# Redesigning a minibinder for an M67 family peptidase

The target is an M67 family peptidase from Chloroflexota.

Target sequence: MNIRSSRKLTISSKQIEEMRRHVEDCYPEEGCGILGGFNDRVEWVIPVTNMLHSATRFRMDPQEQVDAFFKIEEAGGKLIGIYHSHPSGPEIPSDSDVRASALPEAIHIIWNPLDEDWKFQAYWIDPAMGFVPVEISVHGP

Starting binder: DLEELIEELLEIMAGDEDAEEELEKLKAIYKEYAEKAPSMSPKEKSIFFRVLKFIAKQYMNRR

Predicted complex (target, then binder):
Amino acid sequence: MNIRSSRKLTISSKQIEEMRRHVEDCYPEEGCGILGGFNDRVEWVIPVTNMLHSATRFRMDPQEQVDAFFKIEEAGGKLIGIYHSHPSGPEIPSDSDVRASALPEAIHIIWNPLDEDWKFQAYWIDPAMGFVPVEISVHGP
Amino acid sequence: DLEELIEELLEIMAGDEDAEEELEKLKAIYKEYAEKAPSMSPKEKSIFFRVLKFIAKQYMNRR
Repeated sequence: MNIRSSRKLTISSKQIEEMRRHVEDCYPEEGCGILGGFNDRVEWVIPVTNMLHSATRFRMDPQEQVDAFFKIEEAGGKLIGIYHSHPSGPEIPSDSDVRASALPEAIHIIWNPLDEDWKFQAYWIDPAMGFVPVEISVHGP
Repeated sequence: DLEELIEELLEIMAGDEDAEEELEKLKAIYKEYAEKAPSMSPKEKSIFFRVLKFIAKQYMNRR
């Protein structure tokens, strides 16, 4: 049983900063990565190379995805989701993001630049049902 | 069947003009799996199956 609309994603300030630095370094190209952990608590933020080198699309490196899965699951965790950036917006998943979702129950974090800052929003995406916002609970380092 | 999934994924990626480098990486991954498969534990095979399915869906769902 899975109650998607009531879920919270728990993530630390350090993990948020890890994602932010990575997507900022990739700008103006889309940055991306894999989130692993336990239930809805993130324990690993694993940056992944965007093979497309594109400002509007991403495609994660296959070997880095394999390495990430082994790292996460050998430690007893599971894939929780992915993150990527939308350098020019929008702040919601695109139609192609929804169609390309590999895990119906996965959390997707979308990063967007603002002037001197970066913002993020979380969604779960189902290719059949679209996307629903996910609440984020931030805890200290 | 893991081998069938790998072969299907390689065929799909071979048809994608922007996936040449990714295809070569996937071929190397497949070769490594084939060499190690006799000595892989059931857990290791399960992990590899899940990541390959995850990768395959990224390409299949973009049709």

All structures and binding changes here are computed predictions, not experimental observations.

## Step 1: F54I, K57E and N61A

Are these binder substitutions predicted to be good or bad for binding?

Result: Bad, so the starting design remains the incumbent.

On binder helix 3, F54 fills a largely hydrophobic patch formed by target M60, Q65, F69, L79, A102 and L103. The smaller isoleucine reaches only F69 and L103. E57 only grazes target A102, and A61 cannot make the asparagine's hydrogen bond to the target's S101 backbone. Any of these losses could contribute.

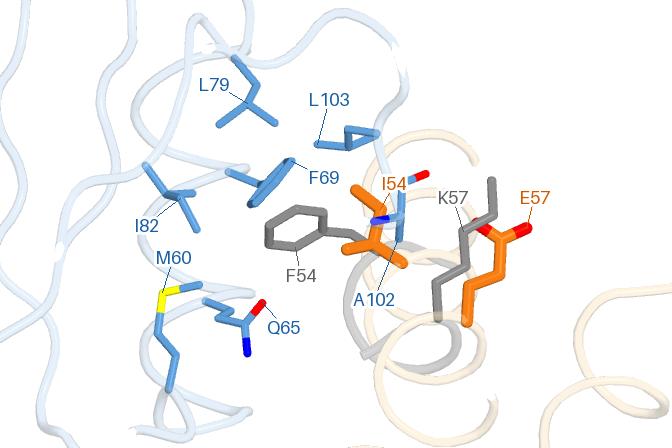
F54I and K57E near target M60, F69, L79 and A102, with old side chains in gray, new ones in orange and target residues in blue. In every panel, a dashed line is a polar contact in that particular model; the discussion ignores those that don't recur across predictions.

## Step 2: I47V and R50W

Is the I47V/R50W variant expected to be less sticky toward the target?

Result: Yes, less sticky in the model, and it is set aside.

Both positions lie on helix 3. Valine keeps the isoleucine's contacts with target F69, F70 and E73. Tryptophan gives up R50's salt bridge to target E73 and just brushes F69, so the missing polar partner is the likelier cost.

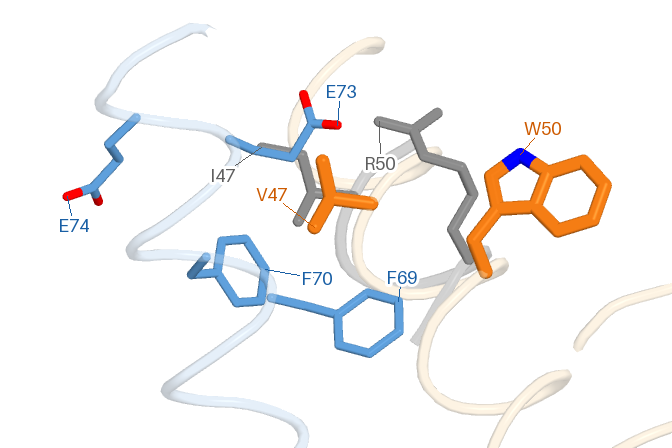
I47V and R50W beside target F69, F70, E73 and E74.

## Step 3: E22W, I55T and R62N

How do these substitutions affect the computed favourability of binding?

Result: It goes down, and the incumbent stays.

On helix 2, W22 still touches target M51, R59 and P62 but cannot form glutamate's salt bridge to R59. The small, polar T55 retains little of isoleucine's contact with target P62 and Q65. N62 removes a positive charge near target R57, but any relief apparently fails to offset the losses.

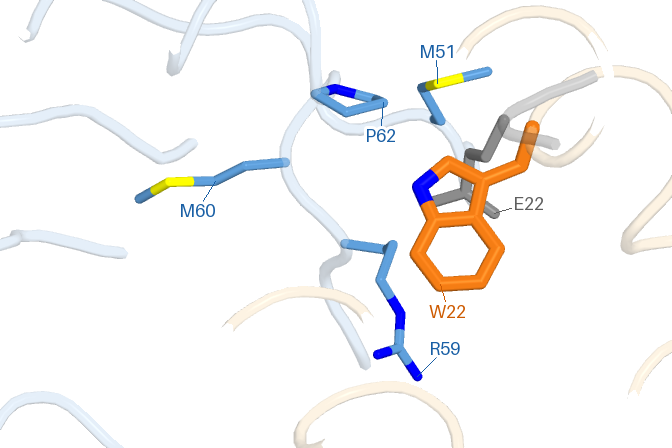
E22W among target M51, R59, M60 and P62.

## Step 4: I29F and F54H

Is this variant predicted to be affinity-enhancing, affinity-reducing or neutral?

Result: Roughly neutral, which leaves the incumbent in place.

The binder adopts a different pose. I29, on helix 2, rests against target P62, Q63 and V66, whereas F29 meets F70. H54 retains target F69 and L79 from the phenylalanine's broader patch. With the binder repositioned, the tie says little about either substitution in the original pose.

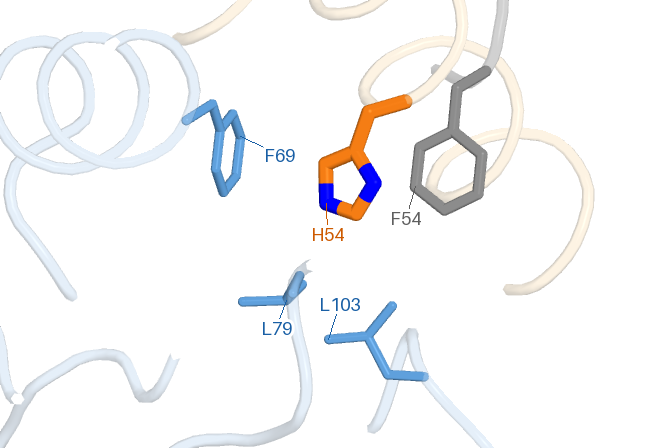
F54H near target F69, L79 and L103, with the old binder superimposed on the new pose.

## Step 5: L26M and F54L

Does the model find this pair good or bad for binding?

Result: Neither, so it is not carried forward.

Leucine at 54 touches only target F69 and A102. On helix 2, the flexible M26 reaches target P62, where L26 has no lasting contact. A gain may balance a loss, though neither is tested alone.

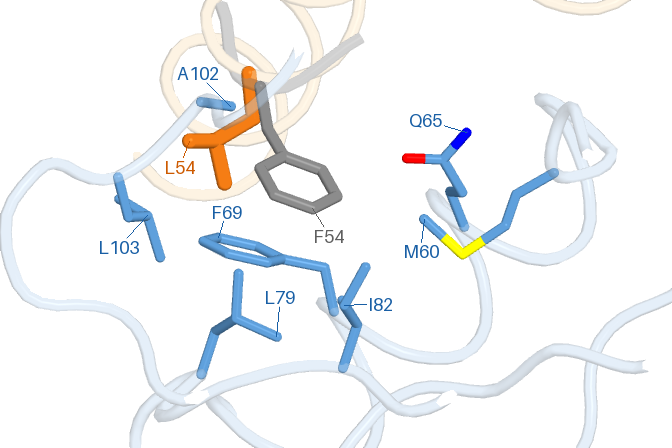
F54L against target M60, Q65, F69, L79 and A102.

## Step 6: R50N and Y59E

With R50N and Y59E, is the binder predicted to become less sticky?

Result: No, it is predicted to be stickier and becomes the incumbent.

N50 replaces the salt bridge to target E73 with a hydrogen bond and also lies against target F69. Unlike tryptophan in step 2, it keeps E73 partnered. Further along helix 3, E59 preserves tyrosine's contact with target R59 and adds a salt bridge to it. Either change, or both, could explain the gain.

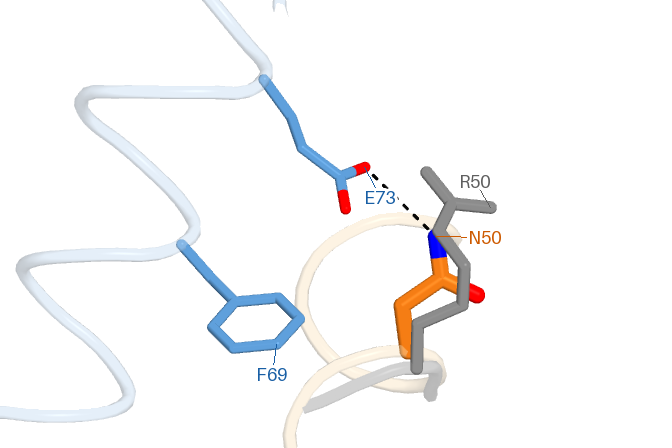
R50N beside target F69 and E73.

## Step 7: E8A, K57A and R63S

What happens to the predicted favourability of binding with these substitutions?

Result: It goes up, and all three join N50 and E59 in the new incumbent.

Binder position 8, on helix 1, and position 63, at the tail, make no persistent target contact before or after. A57 keeps lysine's contact with target A102 but lets go of L103, while binder F54 picks up target Q65 and I82. Trimming the lysine may let helix 3 settle better, but the contacts do not establish a cause.

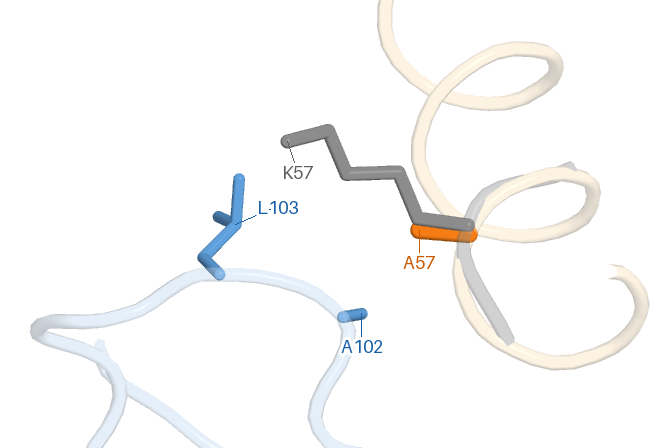
K57A next to target A102 and L103.

## Step 8: I29F, V51N and L52Y

Does the model class this variant as affinity-enhancing, affinity-reducing or neutral?

Result: Strongly affinity-reducing, and it is dropped.

The model cannot place the binder reliably, so the new contacts are unknown. In the incumbent, V51 sits against target Q65, V66 and F69, a mostly greasy spot that probably suits asparagine poorly. F29 adds bulk where isoleucine meets target P62, Q63 and V66. L52 makes no regular target contact.

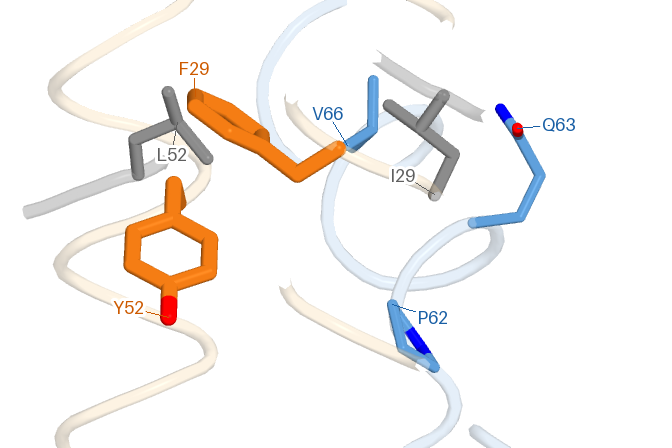
I29F and L52Y with target P62, Q63 and V66, the variant overlaid on the earlier pose.

## Step 9: E22Q and I47Q

Are these two glutamines expected to be good or bad for binding?

Result: Very bad, so the incumbent stands.

The pose shifts. Q22 loses the glutamate's contacts with target M51, R59 and P62. I47 spans target F69, F70, E73 and E74, but Q47 keeps only F69. The binder's loop residues D16 and D18 also lose their salt bridges to target R59 and R57, respectively. Removing a negative charge near the arginines and a hydrophobic group from the phenylalanines could both hurt.

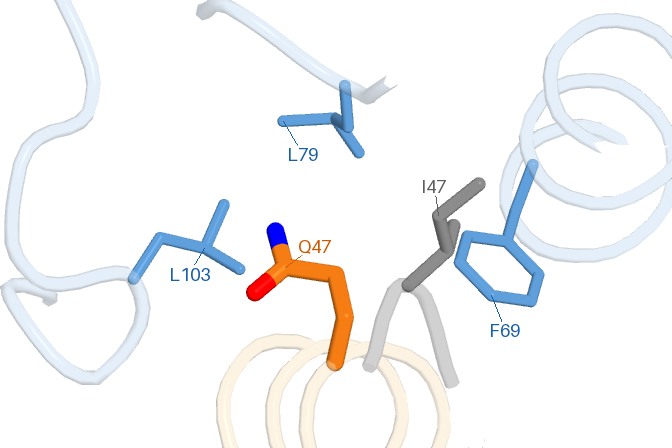
I47Q with target F69, L79 and L103, the old binder superimposed on the new pose.

## Step 10: I29F, I47Q and F54I

Does this combination make the modelled binder less sticky?

Result: Yes, far less in the prediction, and it is discarded.

No dependable pose emerges. The incumbent's I29, I47 and F54 all cover hydrophobic parts of the target, the latter two sharing F69. Changing their size or polarity together plausibly spoils the fit, but the blame cannot be divided.

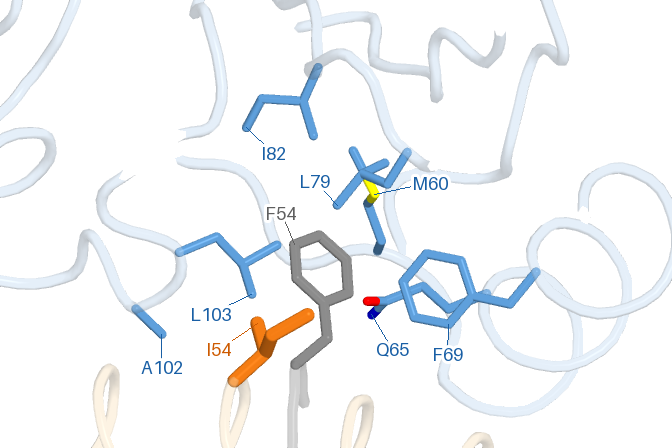
F54I with target M60, Q65, F69, L79 and I82.

## Step 11: I29F and I55V

How does the computed favourability of binding respond to this pair?

Result: It falls sharply, and neither substitution is kept.

F29 touches the same target residues as isoleucine: P62, Q63 and V66. The shorter V55 loses target P62 and hardly reaches Q65. Binder D18 also loses its backbone hydrogen bond to target R59, and binder E21 leaves target M51. The altered side chains may seat the helices less snugly.

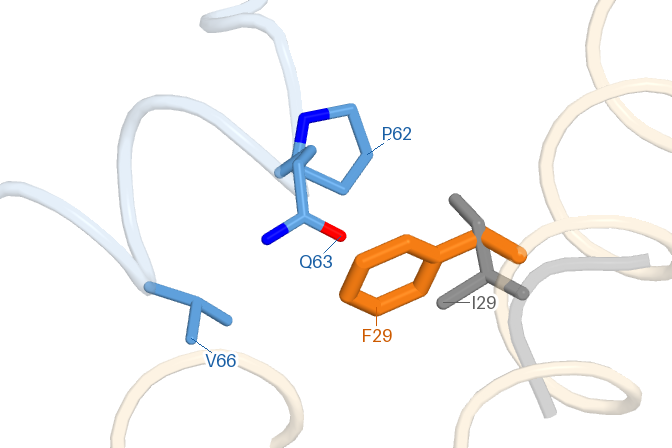
I29F near target P62, Q63 and V66, with the old binder aligned to the new pose.

## Step 12: E22Q, I29F and N61A

Is the predicted effect of this trio affinity-enhancing, affinity-reducing or neutral?

Result: Heavily affinity-reducing, so the incumbent is unchanged.

The binder's position is too uncertain to read contacts from. In the incumbent, N61 lies against target R99 and hydrogen-bonds to its backbone, a bond alanine's side chain cannot make. E22Q and I29F also alter helix 2 on either side of target P62, so the cause is unresolved.

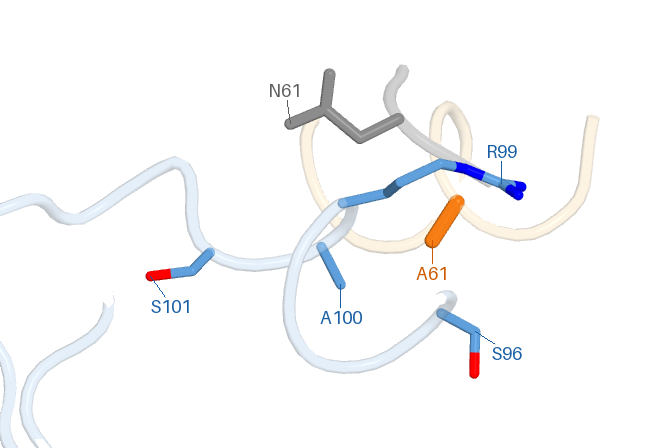
N61A near target S96, R99, A100 and S101.

## Step 13: I29F and V51N

In the model, is this pair good or bad for binding?

Result: Very bad, and it goes no further.

This is step 8 without L52Y, and again there is no trustworthy pose, so the tyrosine is not needed for the predicted loss. Binder I29 and V51 both touch target V66, and a bulky ring plus a polar amide may fit that surface poorly.

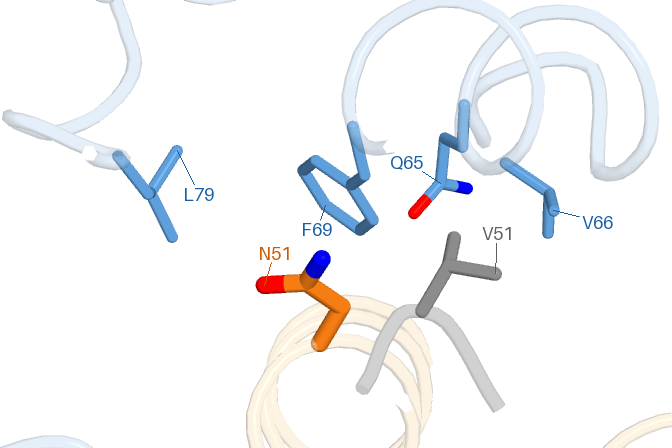
V51N with target Q65, V66, F69 and L79.

## Step 14: E22Q and K36R

Is the E22Q/K36R variant predicted to be less sticky?

Result: Yes, much less sticky in the model, and the incumbent holds.

The model settles on no clear placement. K36R conserves charge at a helix 2 position with no consistent target contact, so suspicion falls on E22Q. The incumbent's E22 touches target R59 without a salt bridge, but its charge may still help near that arginine.

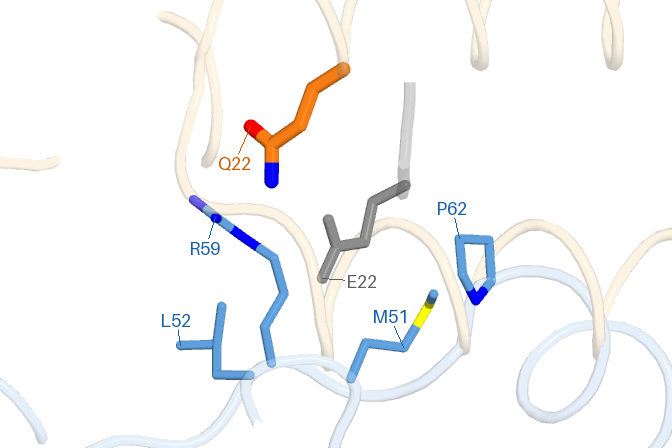
E22Q with target M51, L52, R59 and P62, the variant overlaid on the earlier pose.

## Step 15: A19D, K25Q and I47V

How do these changes affect the predicted favourability of binding?

Result: It drops steeply, and none is carried forward.

In the binder's loop, A19 only skims target R59, while D19 forms a salt bridge with it. However, neighbouring D18 loses its bonds to target R57 and R59. On helix 2, Q25 keeps target M51 but gives up lysine's contact with P62 and its salt bridge to D61. V47 loses target E74. The added salt bridge apparently cannot pay for all this.

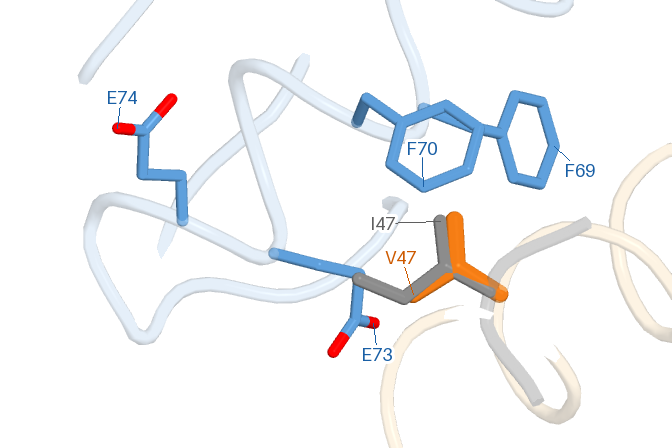
I47V against target F69, F70, E73 and E74.

## Step 16: I29F and E32N

Is this variant computed to be affinity-enhancing, affinity-reducing or neutral?

Result: Markedly affinity-reducing, so it is set aside.

F29 keeps target P62 and V66 but loses Q63, which now hydrogen-bonds to N32, where glutamate has no stable contact. Binder K43 gains a salt bridge to target E73, yet binder D16 and D18 lose their links to the target's arginines. As in step 15, disruption of the loop may outweigh the new bonds.

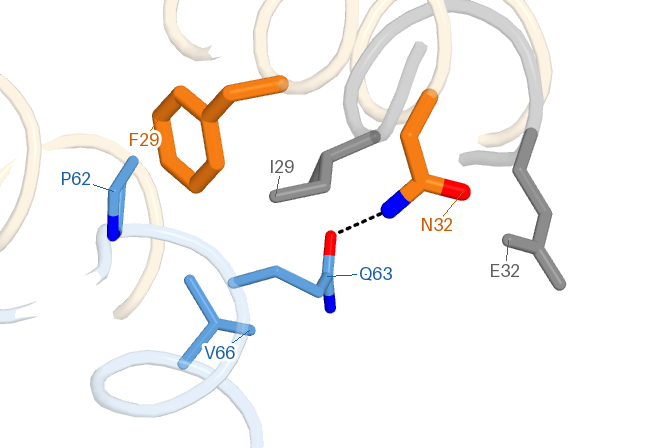
I29F and E32N beside target P62, Q63 and V66.

## Step 17: A19L, I29K and I47V

Are these substitutions predicted to be good or bad for binding?

Result: Very bad, and the incumbent remains.

L19 makes fuller contact with target R59 than alanine does, but binder D18 and E22 lose their hold on that arginine. K29 abandons target P62 and V66 and scarcely meets Q63, suggesting that a charged side chain suits this spot poorly. V47 again loses target E74.

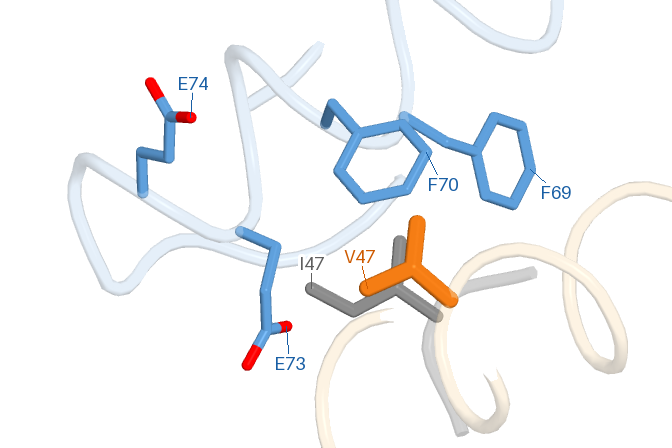
I47V with target F69, F70, E73 and E74.

## Step 18: E22Q and I29F

Is the binder expected to become less sticky with this pair?

Result: Yes, the predicted loss is large, and the variant is dropped.

This is step 12 with N61 retained, and it still yields no reliable pose, so N61A is not required for the loss. The pair probably unsettles helix 2, where E22 and I29 both touch target P62.

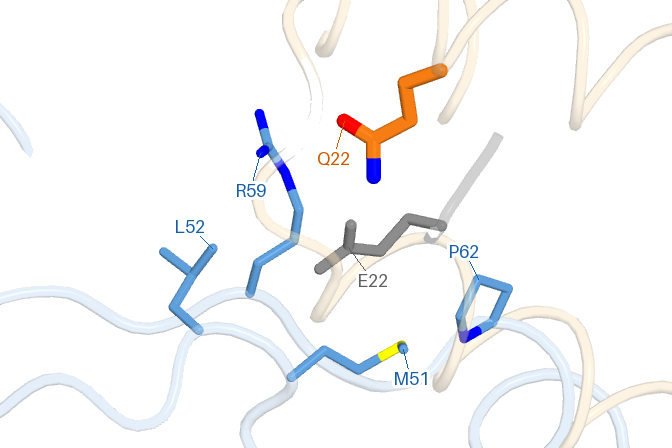
E22Q near target M51, L52, R59 and P62, with the variant placed on the earlier pose.

## The final design

The best design is the incumbent from step 7, carrying E8A, R50N, K57A, Y59E and R63S. Its interface is modelled with confidence, and it is predicted to bind better than the start.

Final binder: DLEELIEALLEIMAGDEDAEEELEKLKAIYKEYAEKAPSMSPKEKSIFFNVLKFIAAQEMNRS

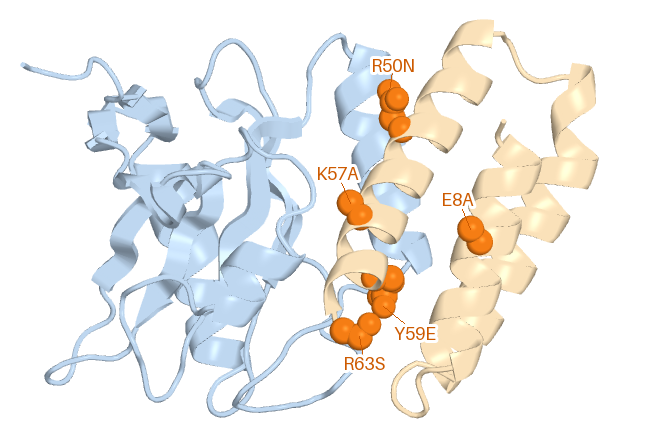
The final complex, with the target in pale blue, the binder in pale orange and side chains that differ from the start as orange spheres.

## What this target wants

The predictions favor a hydrophobic centre with polar edges. Every step changes several residues, so preferences at single positions are inferences.

At the centre, binder I29, I47, V51, F54 and I55 cover the target surface around P62, V66, F69 and F70. The favored designs keep branched aliphatic side chains at 29, 47, 51 and 55. Phenylalanine has the broadest reach at 54, although variants with leucine or histidine there tie with the start.

At the edges, target R57 and R59 are best matched by the binder's acidic D16, D18, E22 and E59, and target D61 by binder K25. Binder N50 and Q58 supply hydrogen bonds to target E73 and Q65, and binder N61 to the target backbone. A small alanine suffices at binder position 57.

The predictions argue against removing the charge at binder position 22 or 25, and against shrinking 47 or 55 or making 47, 51 or 55 polar. Lysine or phenylalanine at 29 also looks risky, with phenylalanine holding level only in a different pose. Above all, they disfavor gaining a contact at the expense of the acidic loop's grip on the target's arginines.